# Designing a minibinder for a Methanoregula putative anti-sigma factor

The target is a putative anti-sigma regulatory factor, a serine/threonine protein kinase from Methanoregula.

Target sequence, possibly a single domain: MGAQEFPPGAIREISAAVKEVLTNIVRHGYKGRPGEIGIRCTATPAKVTVEIADSAPAYNPLQAPGPDTTGGIGIAFIRQAADIVTYQHKNHRNILTLVRVKRNGEPDPASGLKKE

Starting binder sequence: QKKEKFFFKLKYLQEKKKKKKKKGKKKGKETEFELRIRVPSKEYLPQAQKLIAKLFEIILRGGAKDAIKALEELFEEHDIEFEFEEDDEELLQ

Structure prediction before any mutation:
């Protein structure tokens, strides 16, 4: 196992968070019109950092939008999936950054057995 | 109006920052990739999300050794343009 791989559950949570960000960009930013989304991911043994950029009008998904949007629900999930979530609007781009820190000794067999 | 198609461009960057060698210091490996997605309309959102989830699973779960092969199979299955650039942005185009 040469490198410390990221736990599968953490990967799944980060992926789900990124999916929610994409939905917000397409719906709120580009509003169904064509648009480009850039994603930059940097992974080290200690953490993973994901930067998601778009060129839509400025929109901070970390602010609670109106009740008719899914951004509010998606934002709560995004904040649960990452240890740090920040937003910038810079050079005409929206940039959302997610950071997830890898924990030492994290239990890998999260069986996900639900007693419900 | 020619650039309306859906595409994924993946740029896999290895060792973005090389630390100078010091006395037997075990350097942390850093893996970086950059993905550019063009979404021509809302109907392509589910496809983009599915590919991103598979990409993260391939790159973050395991070693990079088989990641390129798995990515090539993934993009071939979905008839998506795939560009792998190891030398990053230094290549004059």
């Amino acid at each position: 196992m040469g490198a410390q791989e990221f736990p599968p559950g953490a990967i799944r949570e980060i992926s789900a968070a990124v999916k929610e960000v994409l939905t917000n960009i397409v719906r709120h930013g580009y509003k169904g019109r064509p648009g480009e989304i850039g994603i930059r991911c940097t992974a080290t043994p200690a953490k993973v950092t994901v930067e998601i950029a778009d060129s839509a009008p400025a929109y901070n998904p970390l602010q609670a939008p109106g009740p008719d949007t899914t951004g509010g629900i998606g934002i709560a999930f995004i904040r649960q999936a990452a240890d740090i979530v920040t937003y910038q609007h810079k050079n005409h781009r929206n940039i959302l950054t997610l950071v997830r820190v890898k924990r030492n000794g994290e239990p890998d067999p999260a069986s996900g057995l639900k007693k419900e | 109006q020619k650039k309306e198609k859906f595409f994924f461009k993946l740029k896999y960057l290895q060792e973005k920052k090389k630390k100078k060698k010091k006395k037997g210091k075990k350097k942390g490996k850093e893996t970086e990739f950059e993905l550019r997605i063009r979404v021509p309309s809302k109907e392509y959102l589910p496809q983009a999300q599915k590919l991103i989830a598979k990409l993260f699973e391939i790159i973050l779960r395991g070693g990079a050794k088989d990641a390129i092969k798995a990515l090539e199979e993934l993009f071939e299955e979905h008839d998506i343009e795939f560009e792998f650039e190891e030398d990053d942005e230094e290549l004059l185009q």

All structures here, and the effect of every swap, come from computational predictions rather than measurements.

1. Problem: With the starting binder as the baseline, label the L35D/P40K/K42F design as a predicted gain, loss or neutral for binding. Solution: A large predicted loss. Binder L35 pairs its backbone with target I39 and rests against its side chain, while P40 and K42 only graze the target. The new design has no reliable pose. Putting a charged aspartate against isoleucine is a plausible cause, though the other swaps may contribute.

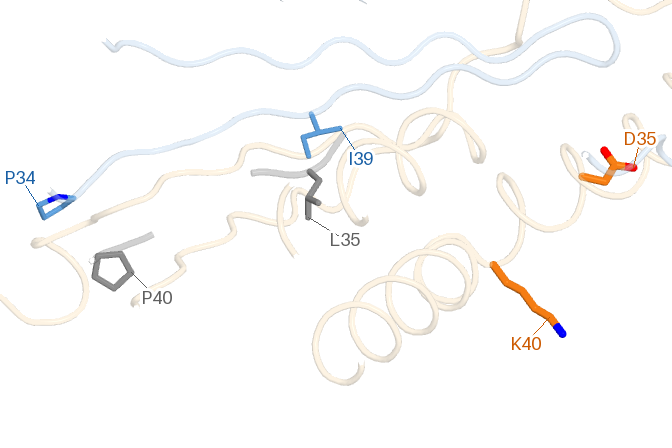
L35D and P40K, laid onto the baseline pose, with old side chains gray, new ones orange and target P34 and I39 blue. The close-ups each come from a single predicted structure, whose polar contacts are dashed; the text counts only contacts that most of the models share.

2. Problem: Rate E34L/R38A/F56Y as a change to predicted binding. Solution: Very harmful, most likely. Binder E34 and R38 make little contact, but F56 reaches from the first helix to target I14, V18 and V50. The design finds no dependable pose, so the cause is uncertain. Tyrosine's hydroxyl may be costly to bury among these nonpolar side chains.

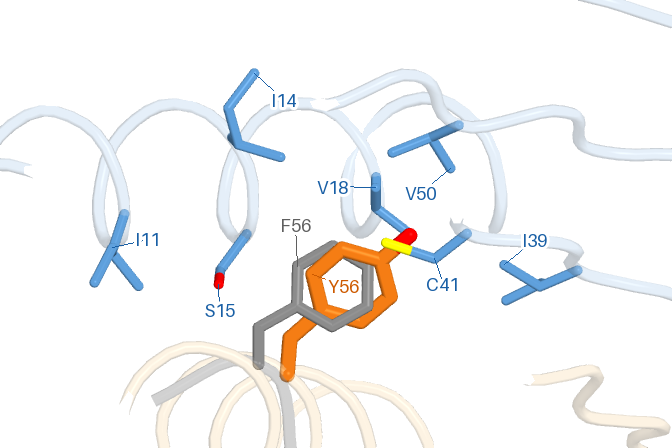
F56Y among target I11, I14, S15, V18, I39, C41 and V50.

3. Problem: Should K42E/G62A/E85S be considered a gain-of-binding design? Solution: Yes, it is predicted to gain binding and becomes the baseline. In the binder's first helix, K42 only brushes target V26 and G32, whereas E42 settles against V26 and R27 and forms a salt bridge with R27. Binder R38 also packs against target E36 now. Binder positions 62 and 85 make no lasting contact, so the charge reversal is the likeliest explanation, though it is not tested alone.

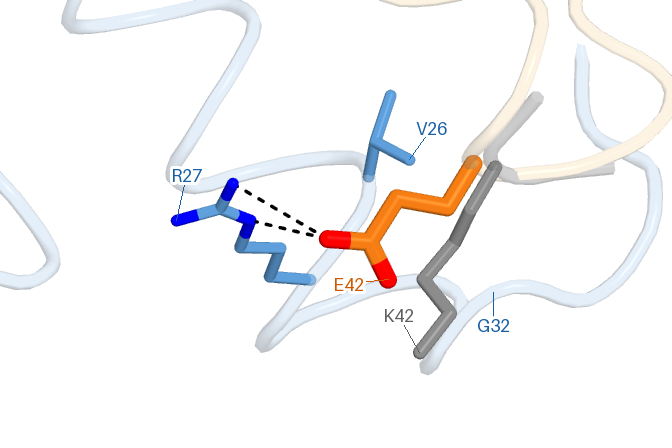
K42E beside target V26, R27 and G32.

4. Problem: What does E42H/Q49E do to the strength of the complex? Solution: It greatly weakens the modelled complex. Binder H42 gives up target V26 and the R27 salt bridge, touching G32 instead. Along the same helix, E49 still hydrogen-bonds to target T23 but loses the bond to the K19 backbone, probably because glutamate lacks glutamine's amide donor. Binder L45 and I52 also lose some hydrophobic packing.

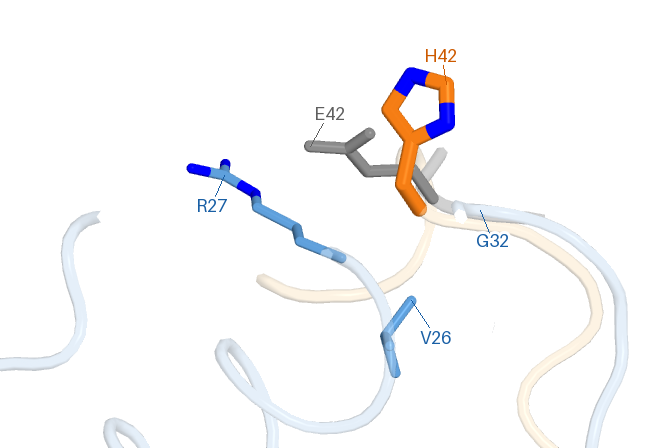
E42H with target V26, R27 and G32.

5. Problem: Does E15D/R38K enhance binding to the target? Solution: No, it reduces predicted binding. R38, on the binder's second strand, forms a salt bridge with target E36, which K38 hardly reaches. Lysine keeps the charge, so arginine's longer reach and broader tip may matter. Binder position 15 stays off the interface, and new contacts from binder I37 and L92 do not rescue the design.

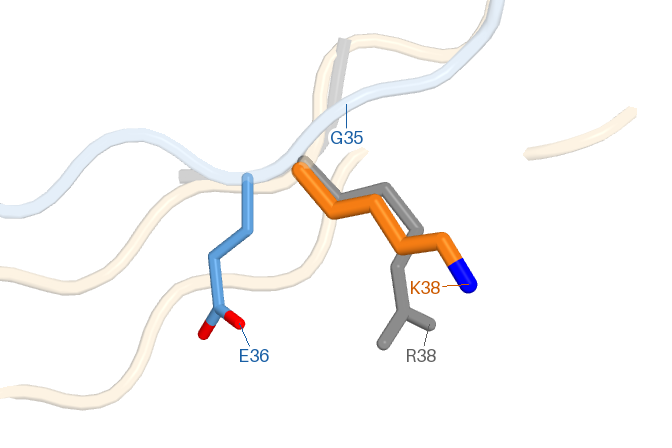
R38K near target G35 and E36.

6. Problem: Label G28L/E32S/L60M as a gain, loss or neutral for binding. Solution: A predicted loss. On the binder's second strand, S32 trades a salt bridge with target R40 for contact with T42, and position 28 loses its faint touch on P45. In the helix, M60 keeps target I11 and adds A43 and V48. The lost charge may outweigh the extra packing, but the swaps cannot be separated.

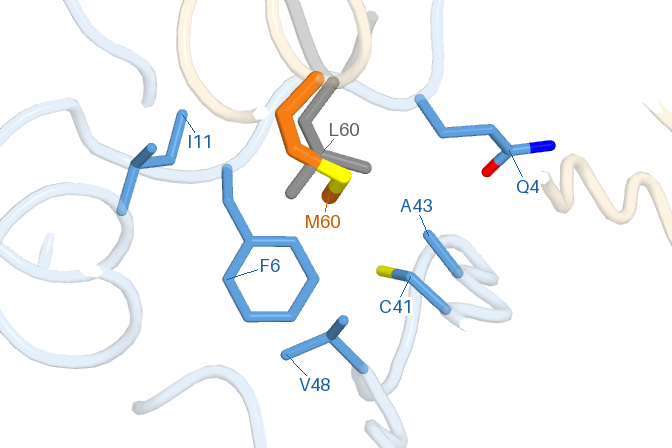
L60M among target Q4, F6, I11, C41, A43 and V48.

7. Problem: Rate I37S/A48K as a change to predicted binding. Solution: Very harmful, most likely. Binder I37 pairs its backbone with the target's own I37, while helical A48 has no steady partner. The design cannot be placed on the target with confidence. Isoleucine's branched, nonpolar side chain favors strands, so serine may undermine the pairing, although K48 could also disturb the binder's fold.

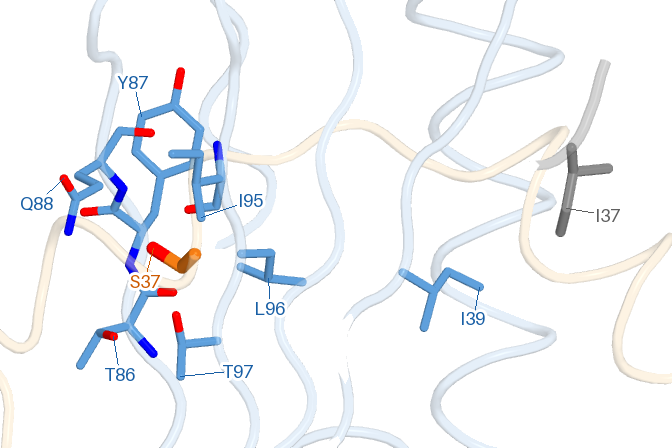
I37S, laid onto the baseline pose, with target residues including I39, Y87 and L96.

8. Problem: Should I37H/S41Y count as a gain-of-binding design? Solution: No, predicted binding falls sharply. Binder H37 retains the backbone bond to target I37, and loop residue Y41 lies against target P34, where serine only skims G32. However, binder R36 now sits near the like-charged target R93. That repulsion, or a poor fit for polar histidine, may explain the drop.

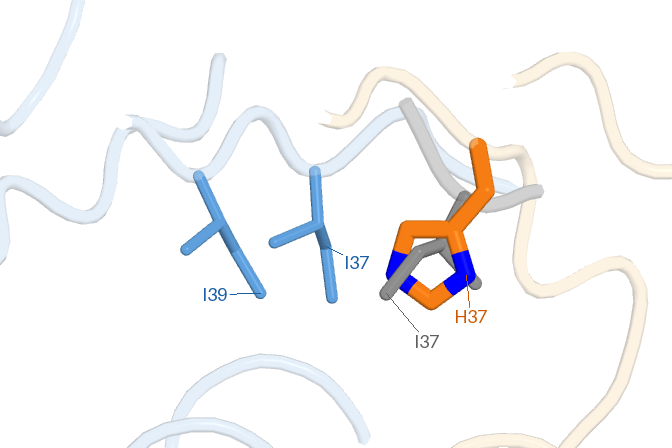
Binder swap I37H beside target I37 and I39.

9. Problem: What does G28E/K29T do to the strength of the complex? Solution: It is predicted to strengthen it, and this design becomes the baseline. At the start of the binder's second strand, K29 leans on target A3, whereas T29 only brushes Q4 and A43 through P45. E28 has no steady partner. These contacts do not explain the gain, though reducing positive charge in this lysine-rich stretch might steady the binder.

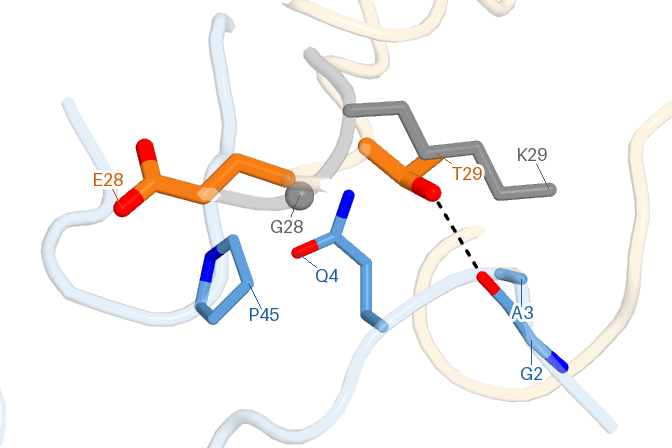
K29T and G28E with target G2, A3, Q4 and P45.

10. Problem: Does T31F/Q49K enhance binding to the target? Solution: No, it greatly reduces predicted binding. Binder strand residue F31 keeps its backbone bond to target A43 and adds packing there. K49 still touches target K19 but loses L22 and the hydrogen bonds to K19 and T23. Binder R38 also loses its bridge to target E36. Lysine seems a poor substitute for a neutral amide beside the positive K19, though T31F may share the blame.

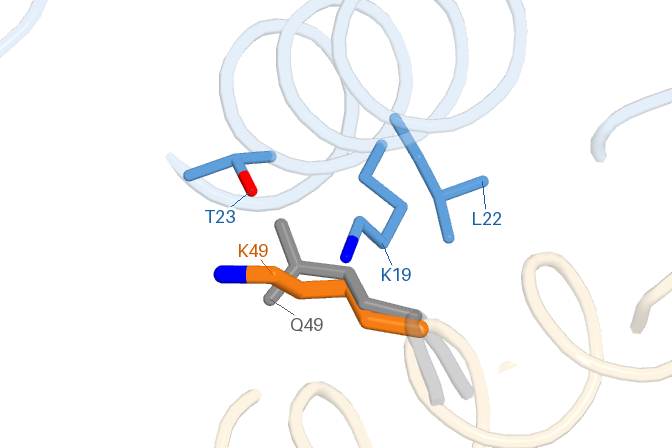
Q49K facing target K19, L22 and T23.

11. Problem: Label E30L/E32P/E57F as a gain, loss or neutral for binding. Solution: A large predicted loss. Binder E30 lies against target T42 and T44, while L30 merely grazes A43. Position 32 makes little contact before or after, but proline restricts the backbone and lacks an amide hydrogen, so it may distort the pairing strand. New packing between the binder's helical F57 and target I11 does not make up the difference.

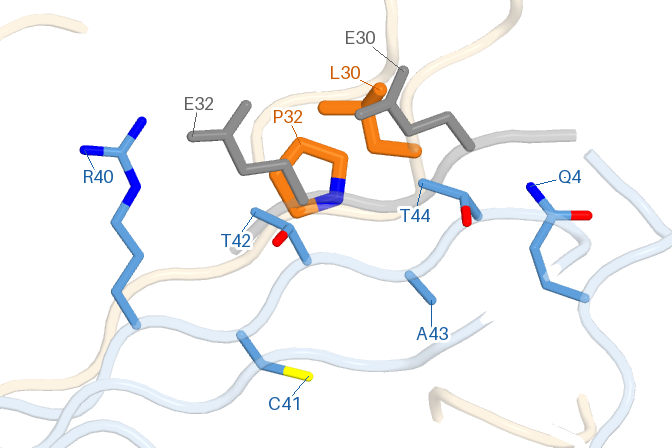
E30L and E32P with target Q4 and R40 through T44.

12. Problem: Rate T31F/I37A as a change to predicted binding. Solution: Very harmful, most likely. Both binder strand positions keep their backbone bonds, and F31 adds packing against target A43, while binder R36 loses its packing against target E36. These modest shifts hardly account for the drop. Both swaps remove beta-branched residues, which may leave the strand less stable.

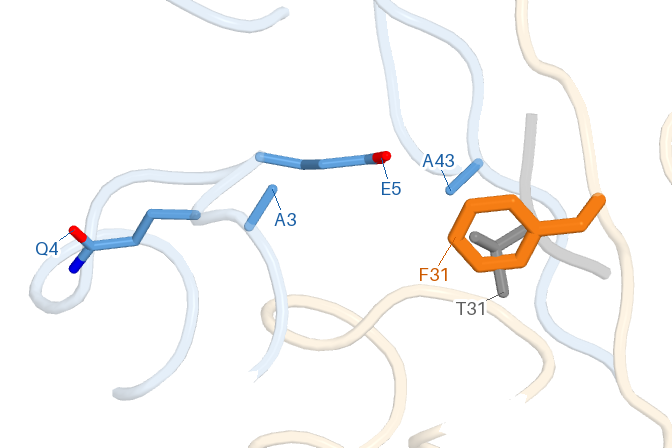
T31F near target A3, Q4, E5 and A43.

13. Problem: Should E32K/E34Q be considered a gain-of-binding design? Solution: No, it is predicted to lose binding. Both binder glutamates sit on the pairing strand, in only light contact with target R40. Their replacements touch more, K32 against target T42 and Q34 against R40. Charges also act at a distance, so giving up an acidic patch opposite arginine may cost more than this packing returns.

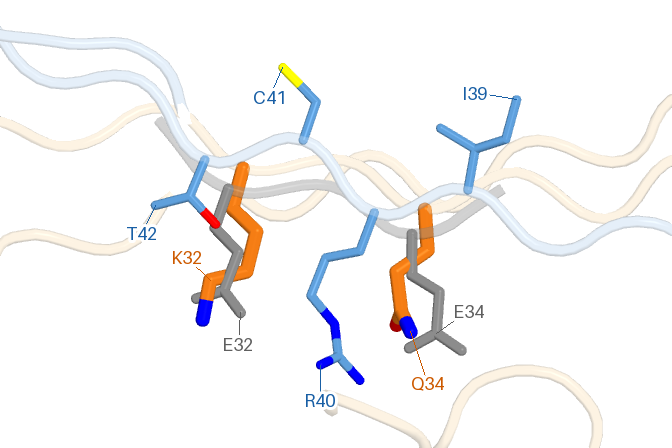
E32K and E34Q opposite target I39, R40, C41 and T42.

14. Problem: What does T31F/I59V do to the strength of the complex? Solution: It greatly weakens the modelled complex. Binder F31 keeps the backbone bond to target A43 and presses against Q4 and A43. Helical position 59 has no lasting target contact either way. The contacts offer no clear cause, but F31 has now fared badly alongside three different swaps, which casts suspicion on the bulky ring.

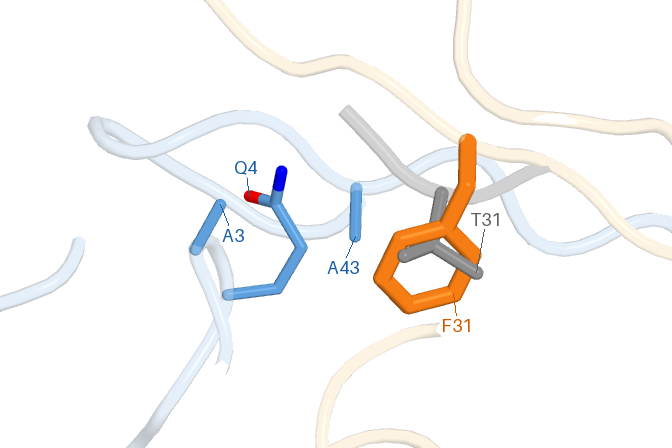
T31F with target A3, Q4 and A43.

15. Problem: Does I37A/R61S enhance binding to the target? Solution: No, it reduces predicted binding. Binder A37 preserves the backbone bond to target I37, and position 61, at the helix's end, only skims target I11 and its neighbors before and after. With so little change in contacts, one possibility is that isoleucine supports the binder's strand in a way alanine cannot.

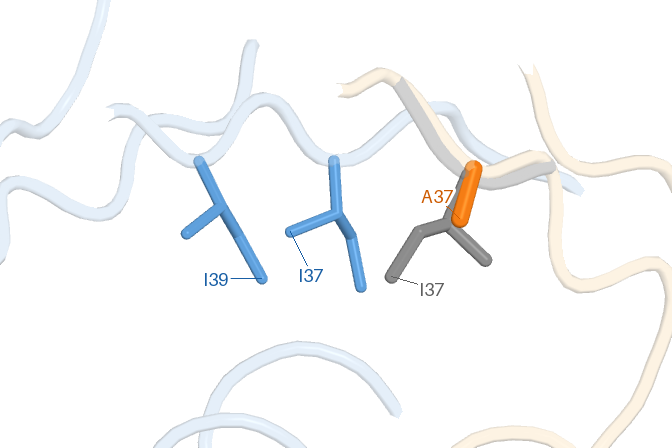
Binder swap I37A opposite target I37 and I39.

16. Problem: Label I37A/A67D as a gain, loss or neutral for binding. Solution: A large predicted loss. Binder A37 again keeps its backbone bond, but neighboring R38 loses its packing and salt bridge with target E36. Position 67, in the binder's second helix, stays off the interface. Aspartate suits helices less well than alanine, so it may add a folding penalty.

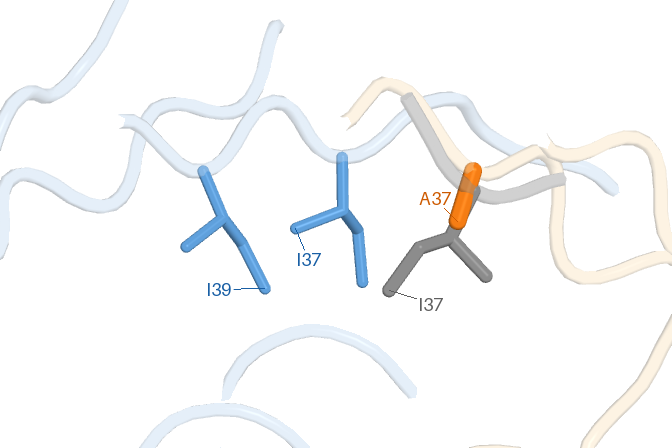
Binder swap I37A alongside target I37 and I39.

17. Problem: Rate F7N/A53E as a change to predicted binding. Solution: Very harmful, most likely. Binder A53 lightly touches target S15 and K19, and E53 forms a salt bridge with K19. On the binder's first strand, N7 loses phenylalanine's glancing contact with target E36. The new bridge is not enough: glutamate may crowd the facing helices, or the binder's fold may need F7.

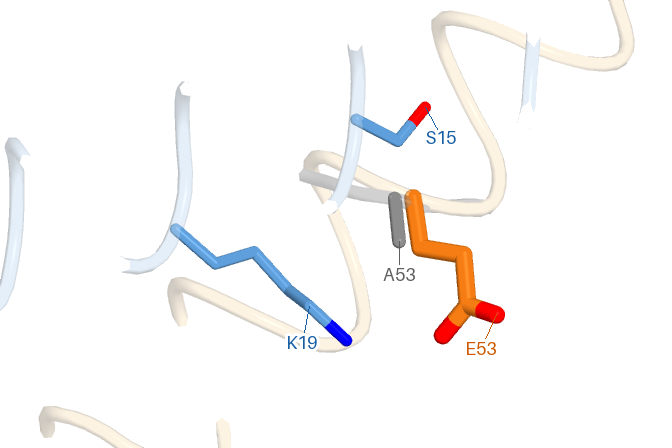
A53E facing target S15 and K19.

18. Problem: Should K2N/V39I/P40K count as a gain-of-binding design? Solution: No, it loses predicted binding. Binder V39 ends the pairing strand, nestling against target V26 and bonding to the G35 backbone. Isoleucine there loses that bond and only grazes V26 and P34. Binder loop positions 2 and 40 make little or no contact throughout. Extra bulk at 39 or the loss of proline's rigidity may unseat the strand's end.

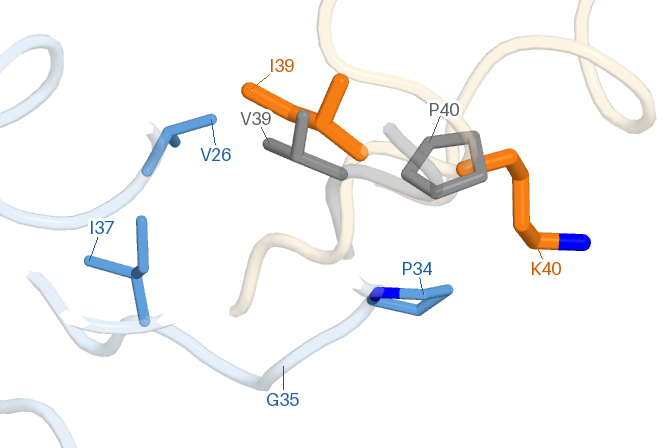
V39I and P40K near target V26, P34, G35 and I37.

The best design is number 9, which carries G28E, K29T, K42E, G62A and E85S. It has a confidently modelled interface and is predicted to bind far better than the starting binder.

Final sequence: QKKEKFFFKLKYLQEKKKKKKKKGKKKETETEFELRIRVPSEEYLPQAQKLIAKLFEIILRAGAKDAIKALEELFEEHDIEFEFSEDDEELLQ

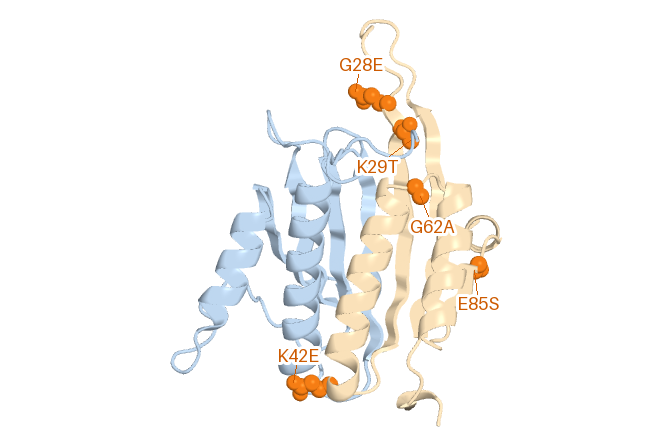
The final complex, with the target pale blue, the binder pale orange and side chains that differ from the start as orange spheres.

The predictions favor a binder that pairs a strand with the target's sheet. Binder T31, F33, L35, I37 and V39 form backbone hydrogen bonds with target A43, C41, I39, I37 and G35, respectively. Threonine appears to suit 31, with hydrophobic side chains at the rest, notably isoleucine at 37. Charges are best matched to the target's: binder R36 and R38 opposite E36, and probably glutamates at 32 and 34 near R40.

The binder's first helix supplies the rest. The favored pattern is glutamate at 42 for target R27, glutamine at 49 for the K19 backbone and T23, and nonpolar L45, I52, F56 and L60 over the surface formed by target V26, L22, I39, V50 and I11.

Because every design combines swaps, the warnings are inferences. The predictions argue against small or polar residues at binder position 37, phenylalanine at 31, proline at 32, aspartate at 35, a charge at 49 and tyrosine at 56. They favor preserving the paired strand and its polar partners over adding contacts around them.